User: The target is the DUF2513 domain-containing protein from Croceicoccus marinus.

Target sequence: MTRDMDTVRSLLLAIAGRSSDQAKEPFNDERFSGDELDFYMPLLSERGLIKTEMFNPLGANNIWLSVRLTWDGHDFLDTIRDDEIWRQTKEGVQKAGGFSLDLLKALAKGLVKKKIETHTGVELDL

Starting minibinder sequence: SSSRRATERRIFGNPEALKELIRKFMNNRGKHFSDEEIQRIYDRVRERGIRSLDALFAFLRSV

A model of the two together, with the target as the first chain:
Amino acid sequence: MTRDMDTVRSLLLAIAGRSSDQAKEPFNDERFSGDELDFYMPLLSERGLIKTEMFNPLGANNIWLSVRLTWDGHDFLDTIRDDEIWRQTKEGVQKAGGFSLDLLKALAKGLVKKKIETHTGVELDL
Amino acid sequence: SSSRRATERRIFGNPEALKELIRKFMNNRGKHFSDEEIQRIYDRVRERGIRSLDALFAFLRSV
């Protein structure tokens, strides 16, 4: 499975859209296959964007018993909610020759900083 | 879906897997049970004929 930036954004949006009552409920969303969740959930957790609990039934897809965004996960998602920021972020990562969550986060933050400084005339230390 | 049914067959056909899933679900909700308590919950799952993840989780919420 190849890493897809739009799937990352869609999955983070789906996790963020869950109510507080759903925070400890197994994640089950028809937009994502079991193979997609098995691929992306560990990657997002390794980078500190989500926290999750998982059960591995060996020989079948994992069950994601709970999932939530971390503080960093919320901050990252908020930078990429804007469609133009997202488009520019993806473009920059693709030109760098491959997918990197670290690069994705850094570019999104930089593009948001630039947009705010251009719009307000205020220099930010981000 | 067929992927979900495969997962269910793997879990409900393996007593150790089902007990582990029960324990993890309960731990995630702040309930830490002994092996004997997990066995009793497992026995109740079997007695009720629970064979799907949705039915299992619905039952476990009441425990």

Advisor: All structures and binding changes here are computational predictions, not measurements.

User: The first round replaces T with I at position 7, in the binder's helix 1, where T7 rests against target I63. What is the expected effect on binding?

Advisor: Essentially none is expected, so the parent sequence stays. I7 keeps the I63 contact and adds target N61, suggesting that either branched side chain fits here.

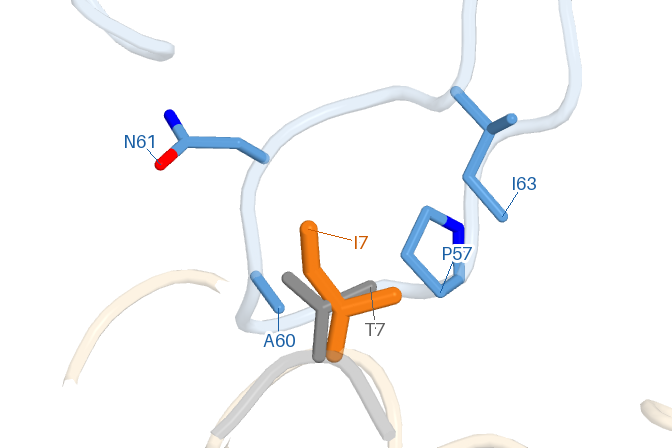
T to I at position 7, with the old side chain gray, the new one orange, and target P57, A60, N61 and I63 blue. Only one of the repeated predictions is pictured each time, with dashes for its possible hydrogen bonds; some don't hold up in repeat predictions, and the text doesn't count them.

User: Binder R4, in helix 1, grazes target N28. Is R to K at position 4 tolerated without loss of predicted affinity?

Advisor: Yes, predicted affinity is about unchanged, though the replacement is not kept. K4 has no lasting target contact, and there is probably little to lose.

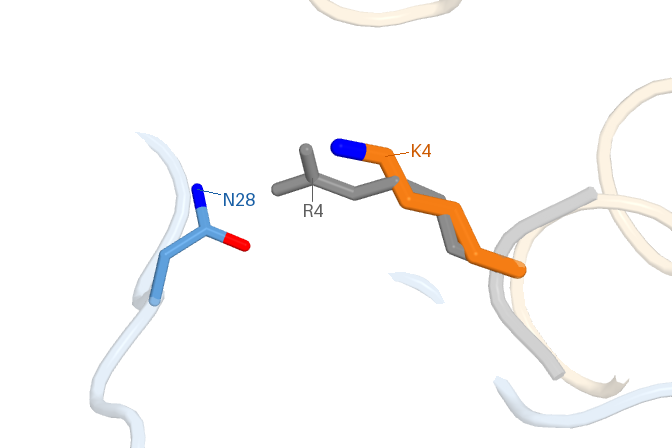
R to K at position 4, beside target N28.

User: I only have budget for predicted improvements. Do R to F at position 4, E to P at position 20 and L to I at position 21 qualify together? Binder R4 grazes target N28; in helix 2, E20 meets target F55, and L21 meets F55, I63 and L65.

Advisor: They don't; predicted binding falls sharply. No reliable bound arrangement emerges. Proline may disturb helix 2, but no single replacement can be blamed.

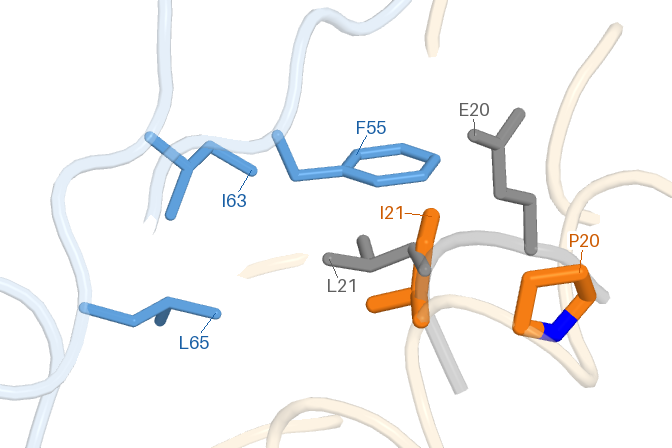
L to I at position 21 and E to P at position 20, with target F55, I63 and L65.

User: What should I expect from L to M at position 21 alone, changing the leucine that lies against target F55, I63 and L65?

Advisor: It is expected to diminish binding, so L21 stays. M21 retains only F55. Leucine's particular shape probably fills this hydrophobic patch better.

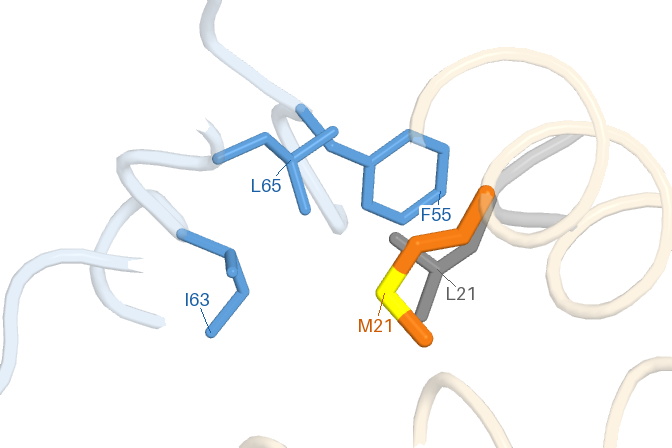
L to M at position 21, with target F55, I63 and L65.

User: Binder L53, in helix 4, contacts target I63. Is L to R at position 53 predicted to be tolerated?

Advisor: No, modelled affinity drops, and L53 stays. R53 still reaches I63, as binder F57 now does too, but a charge likely sits poorly beside that nonpolar side chain.

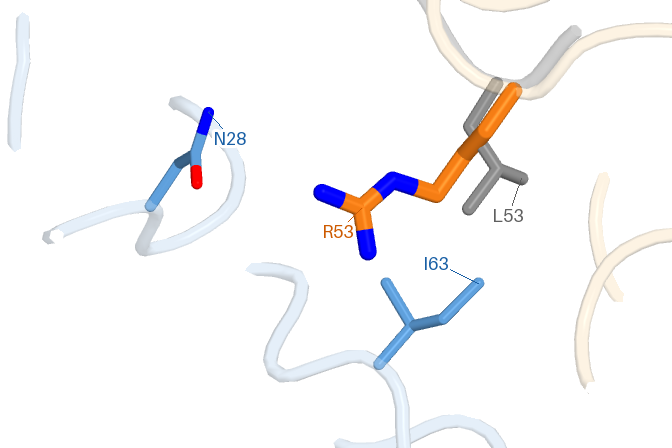
L to R at position 53, with target N28 and I63.

User: Do R to Q at position 10, N to Y at position 28 and R to Y at position 29 earn a place in my budget? In helix 1, R10 touches target G59; in helix 2, N28 touches target E53 and R29 forms a salt bridge with target E25.

Advisor: They don't; computed binding goes far down. The binder has no dependable placement. Tyrosine cannot preserve the salt bridge, which may contribute, but the three effects are inseparable.

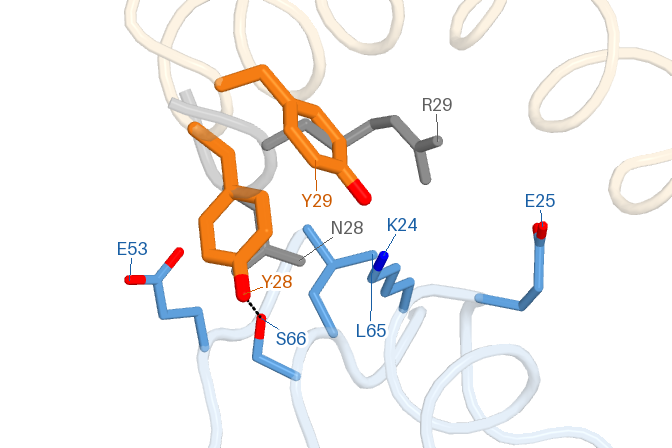
N to Y at position 28 and R to Y at position 29, with target K24, E25, E53, L65 and S66.

User: Binder A17, in helix 2, only brushes target F55. What is the expected effect of A to V at position 17?

Advisor: It is expected to enhance binding, and V17 enters the parent sequence. Valine nestles against target F55 and P57, probably filling nonpolar space that alanine leaves open. Meanwhile, binder R10 shifts from target G59 to P57, and binder I11 and L21 lose target F55 and L65, respectively.

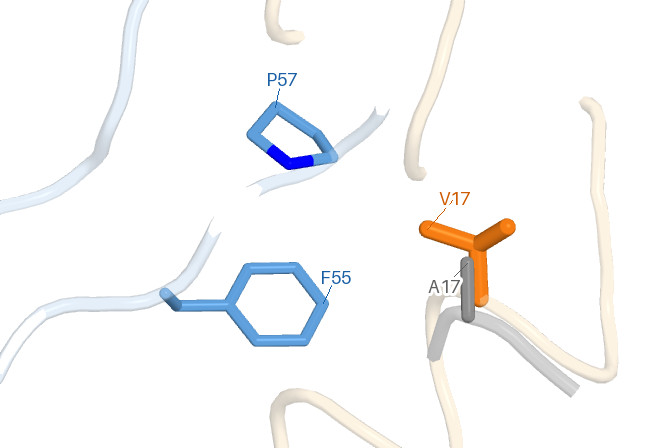
A to V at position 17, with target F55 and P57.

User: Does predicted affinity survive E to Y at position 20, L to F at position 21 and L to Y at position 53? Binder E20 touches target F55, L21 touches F55 and I63, and L53 touches I63.

Advisor: No, the predicted loss is large, and the set is dropped. No convincing complex forms. Three added rings may crowd the patch, though their separate roles are unknown.

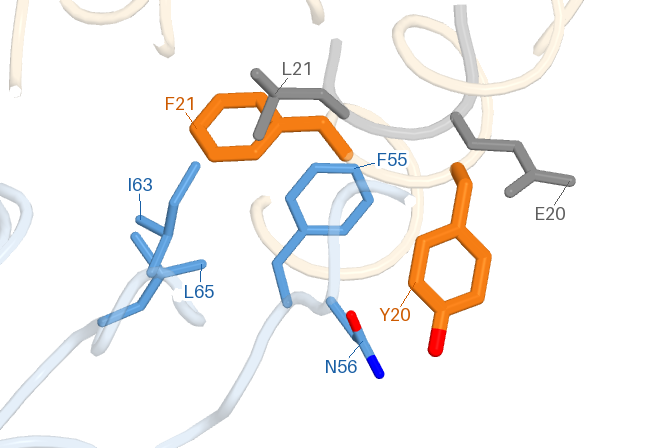
L to F at position 21 and E to Y at position 20, with target F55, N56, I63 and L65.

User: Binder K24, in helix 2, hydrogen-bonds to the backbone of target M54 and lies against M54, F55 and L65. Does K to F at position 24 qualify as a predicted improvement?

Advisor: It doesn't; modelled binding drops steeply. F24 touches those residues plus target E53, without the hydrogen bond. Among other shifts, binder F25 and N28 gain target L65 while binder F57 loses it. A bulky ring beside acidic E53 may be the problem, despite the added contacts.

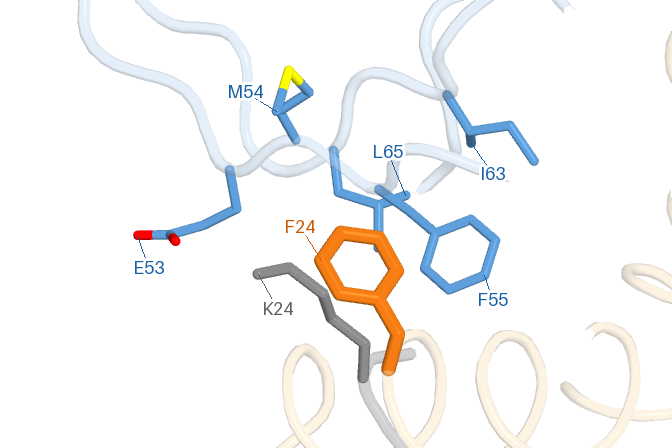
K to F at position 24, with target E53, M54, F55, I63 and L65.

User: What is expected from L to H at position 53, where the binder's leucine leans on target I63?

Advisor: It is expected to diminish binding greatly, so L53 stays. H53 also touches I63, so contacts alone don't explain the loss. As with arginine, polarity may be unwelcome here.

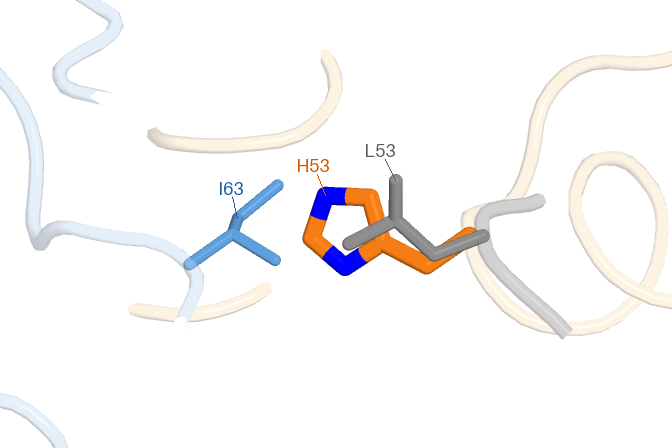
L to H at position 53, beside target I63.

User: Binder R10 now lies along target P57 and L58, hydrogen-bonding to the L58 backbone. Is R to V at position 10 tolerated?

Advisor: No, much predicted affinity is lost, and R10 stays. V10 meets target P57 and A60 without that bond, and binder T7 gains A60. Valine's branching close to the backbone may suit this helical site poorly.

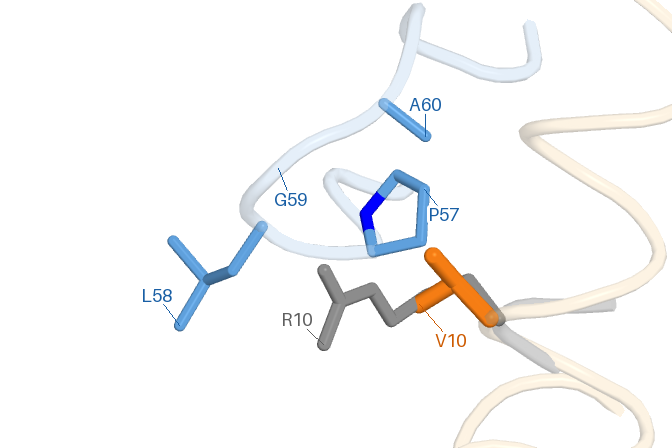
R to V at position 10, with target P57, L58, G59 and A60.

User: Do S to Q at position 3, N to V at position 28 and F to W at position 57 merit my budget? In helix 1, S3 hydrogen-bonds to target N61; binder N28 touches target E53; and in helix 4, F57 touches target P26 and L65.

Advisor: They qualify; predicted binding goes up, and all three join the parent sequence. Q3 hydrogen-bonds to target D35 and the backbone of G34 and D35. V28 adds target L65 and W57 adds I63, both keeping the earlier contacts. Binder L21 and F25 also gain L65, though L21 loses I63. Fuller hydrophobic coverage and new hydrogen bonds may both help, but no replacement earns individual credit.

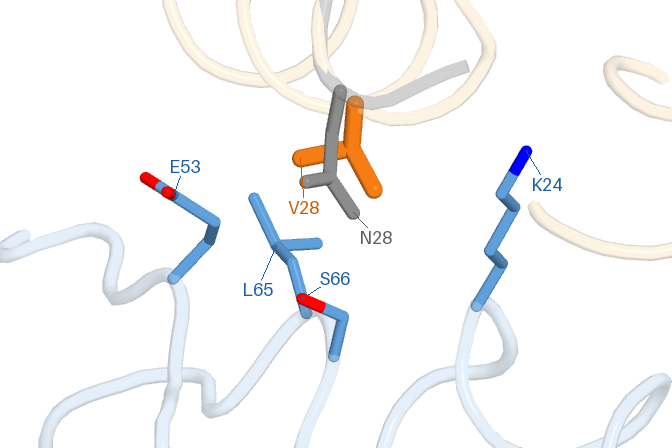
N to V at position 28, with target K24, E53, L65 and S66.

User: What is the expected effect of Q to E at position 3, R to Y at position 10 and L to M at position 53? Binder Q3 bonds to target G34 and D35, R10 bonds to the target backbone at P57 and L58 and touches P57 and A60, and L53 now grazes target I63.

Advisor: Binding is expected to weaken greatly, so none is kept. E3 only brushes target N61, Y10 touches just P57, and M53 grazes I63. Binder I11, V17 and V28 also lose contacts. Repulsion between E3 and target D35 is one possible contributor.

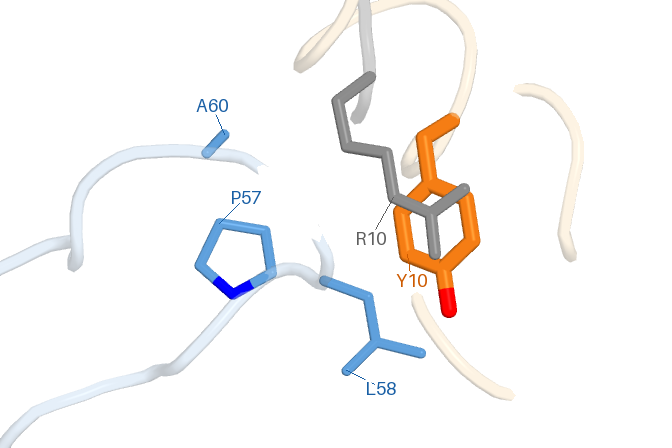
R to Y at position 10, with target P57, L58 and A60.

User: Are T to N at position 7, E to W at position 20 and R to W at position 29 tolerated together? Binder T7 skims target A60, N61 and I63, E20 meets target F55, and R29 pairs with target E25 and hydrogen-bonds to the backbone of target K24.

Advisor: No, computed affinity falls heavily, and the parent sequence stands. The binder's placement becomes uncertain. Added bulk and the missing charge pair are plausible causes, neither isolated.

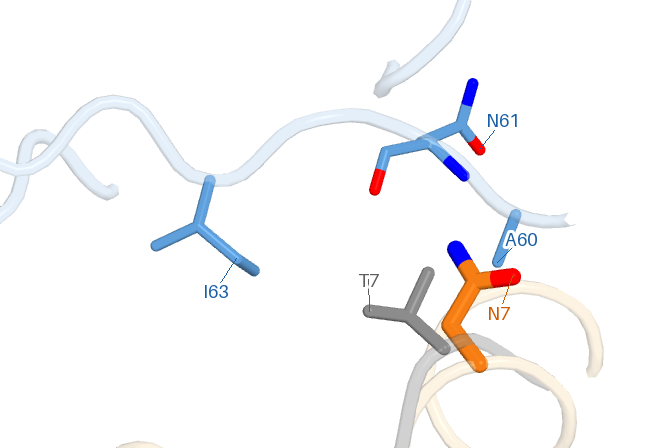
T to N at position 7, overlaid on the parent sequence's pose, with target A60, N61 and I63.

User: Do E to D at position 8, R to A at position 10 and I to V at position 11, all in helix 1, qualify for my budget? Binder E8 has no stable target contact, R10 holds the target's P57 to A60 loop, and I11 touches target I63.

Advisor: They don't; predicted binding is about flat. D8 remains unengaged, A10 skims the loop, and V11 skims P57 and I63. Binder L21 gains I63, while Q3 loses its D35 backbone bond and V28 loses L65. Arginine's hydrogen bonds appear dispensable, at least in this combination.

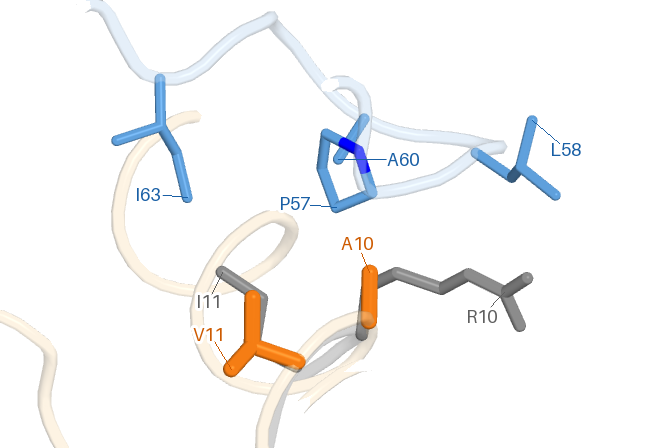
R to A at position 10 and I to V at position 11, with target P57, L58, A60 and I63.

User: What should R to Y at position 10 do alone, given arginine's bonds to the backbone of target P57 and L58?

Advisor: It is expected to diminish binding, so R10 stays. Y10 touches both residues without hydrogen bonds, binder Q3 loses its backbone bonds, and binder I11 loses target I63. Since alanine can be accommodated, the ring may be nudging helix 1 out of place.

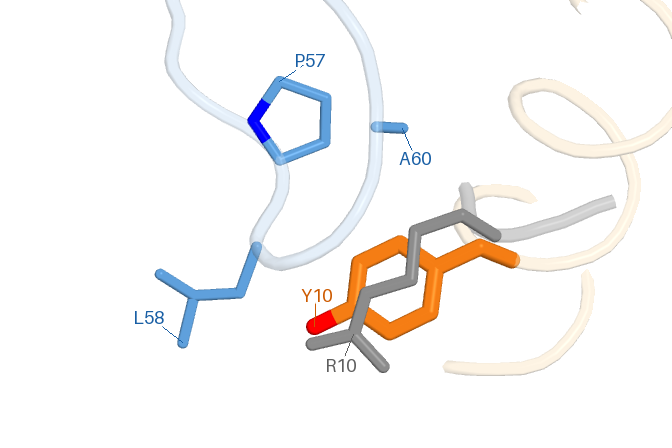
R to Y at position 10, near target P57, L58 and A60.

User: Binder K24 now forms a salt bridge with target E53 and touches L65. Is K to P at position 24 tolerated?

Advisor: Yes, with predicted affinity roughly unchanged, though K24 stays. P24 keeps L65 but loses the bridge. Binder L21, V28 and W57 lose L65, while L21 gains target I63 and V28 gains S66. The contacts don't explain this tolerance, as proline usually strains a helix.

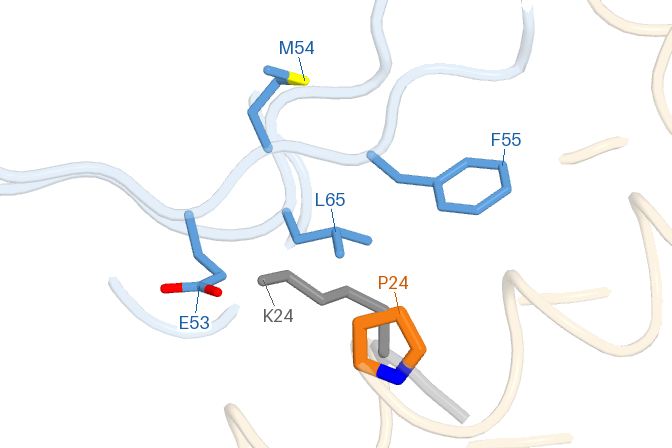
K to P at position 24, with target E53, M54, F55 and L65.

User: Do V to T at position 17, R to E at position 44 and W to F at position 57 qualify as a predicted improvement? Binder V17 meets target F55 and P57, R44 in helix 3 has no persistent target contact, and W57 meets target P26, I63 and L65.

Advisor: They don't; modelled binding goes down. T17 keeps only F55, E44 stays unengaged, and F57 retains tryptophan's partners. Binder R10 trades target P57 for G59. A hydroxyl in valine's nonpolar site may hurt, but that is not isolated.

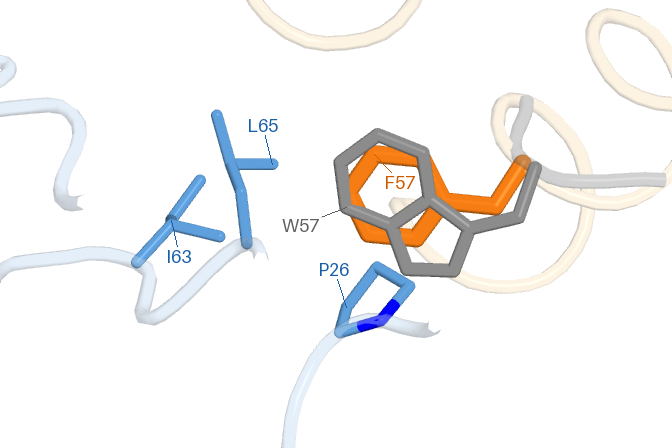
W to F at position 57, with target P26, I63 and L65.

User: Which design is best overall, and what does this target want?

Advisor: The best carries S to Q at position 3, A to V at position 17, N to V at position 28 and F to W at position 57. It is predicted to bind far better than the start, with a confidently modelled interface.

Final sequence: SSQRRATERRIFGNPEVLKELIRKFMNVRGKHFSDEEIQRIYDRVRERGIRSLDALWAFLRSV

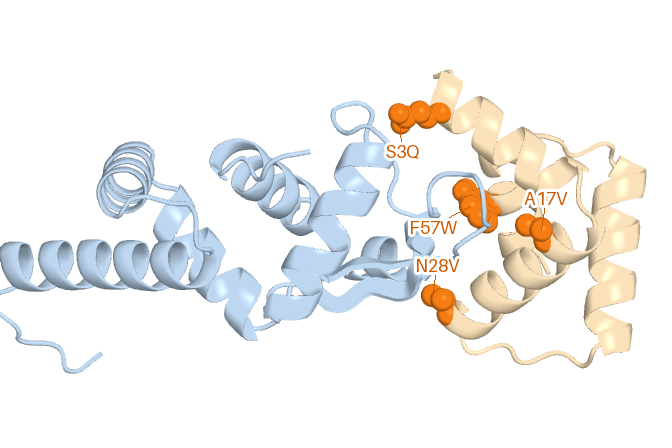
The final complex, with the target pale blue, the binder pale orange, and side chains that differ from the start as orange spheres.

The predictions favor nonpolar coverage of the target's strand residues F55, I63 and L65 and loop prolines P26 and P57, supplied by binder I11, V17, L21, F25, V28 and W57. Valine at 17 helps on its own, whereas Q3, V28 and W57 are supported only as a set. Leucine is the preferred residue among those tried at 21 and 53.

Polar partners surround this core: binder Q3 bonds to target G34 and D35, R4 to target N28, and positively charged R29 and R61 pair with target E25. Binder R10 and K24 add polar contacts but appear replaceable in some settings.

The predictions disfavor arginine or histidine at 53, methionine at 21, valine or tyrosine at 10, and phenylalanine at 24. They also argue against combinations that put several new aromatic side chains on the contact face of helix 2.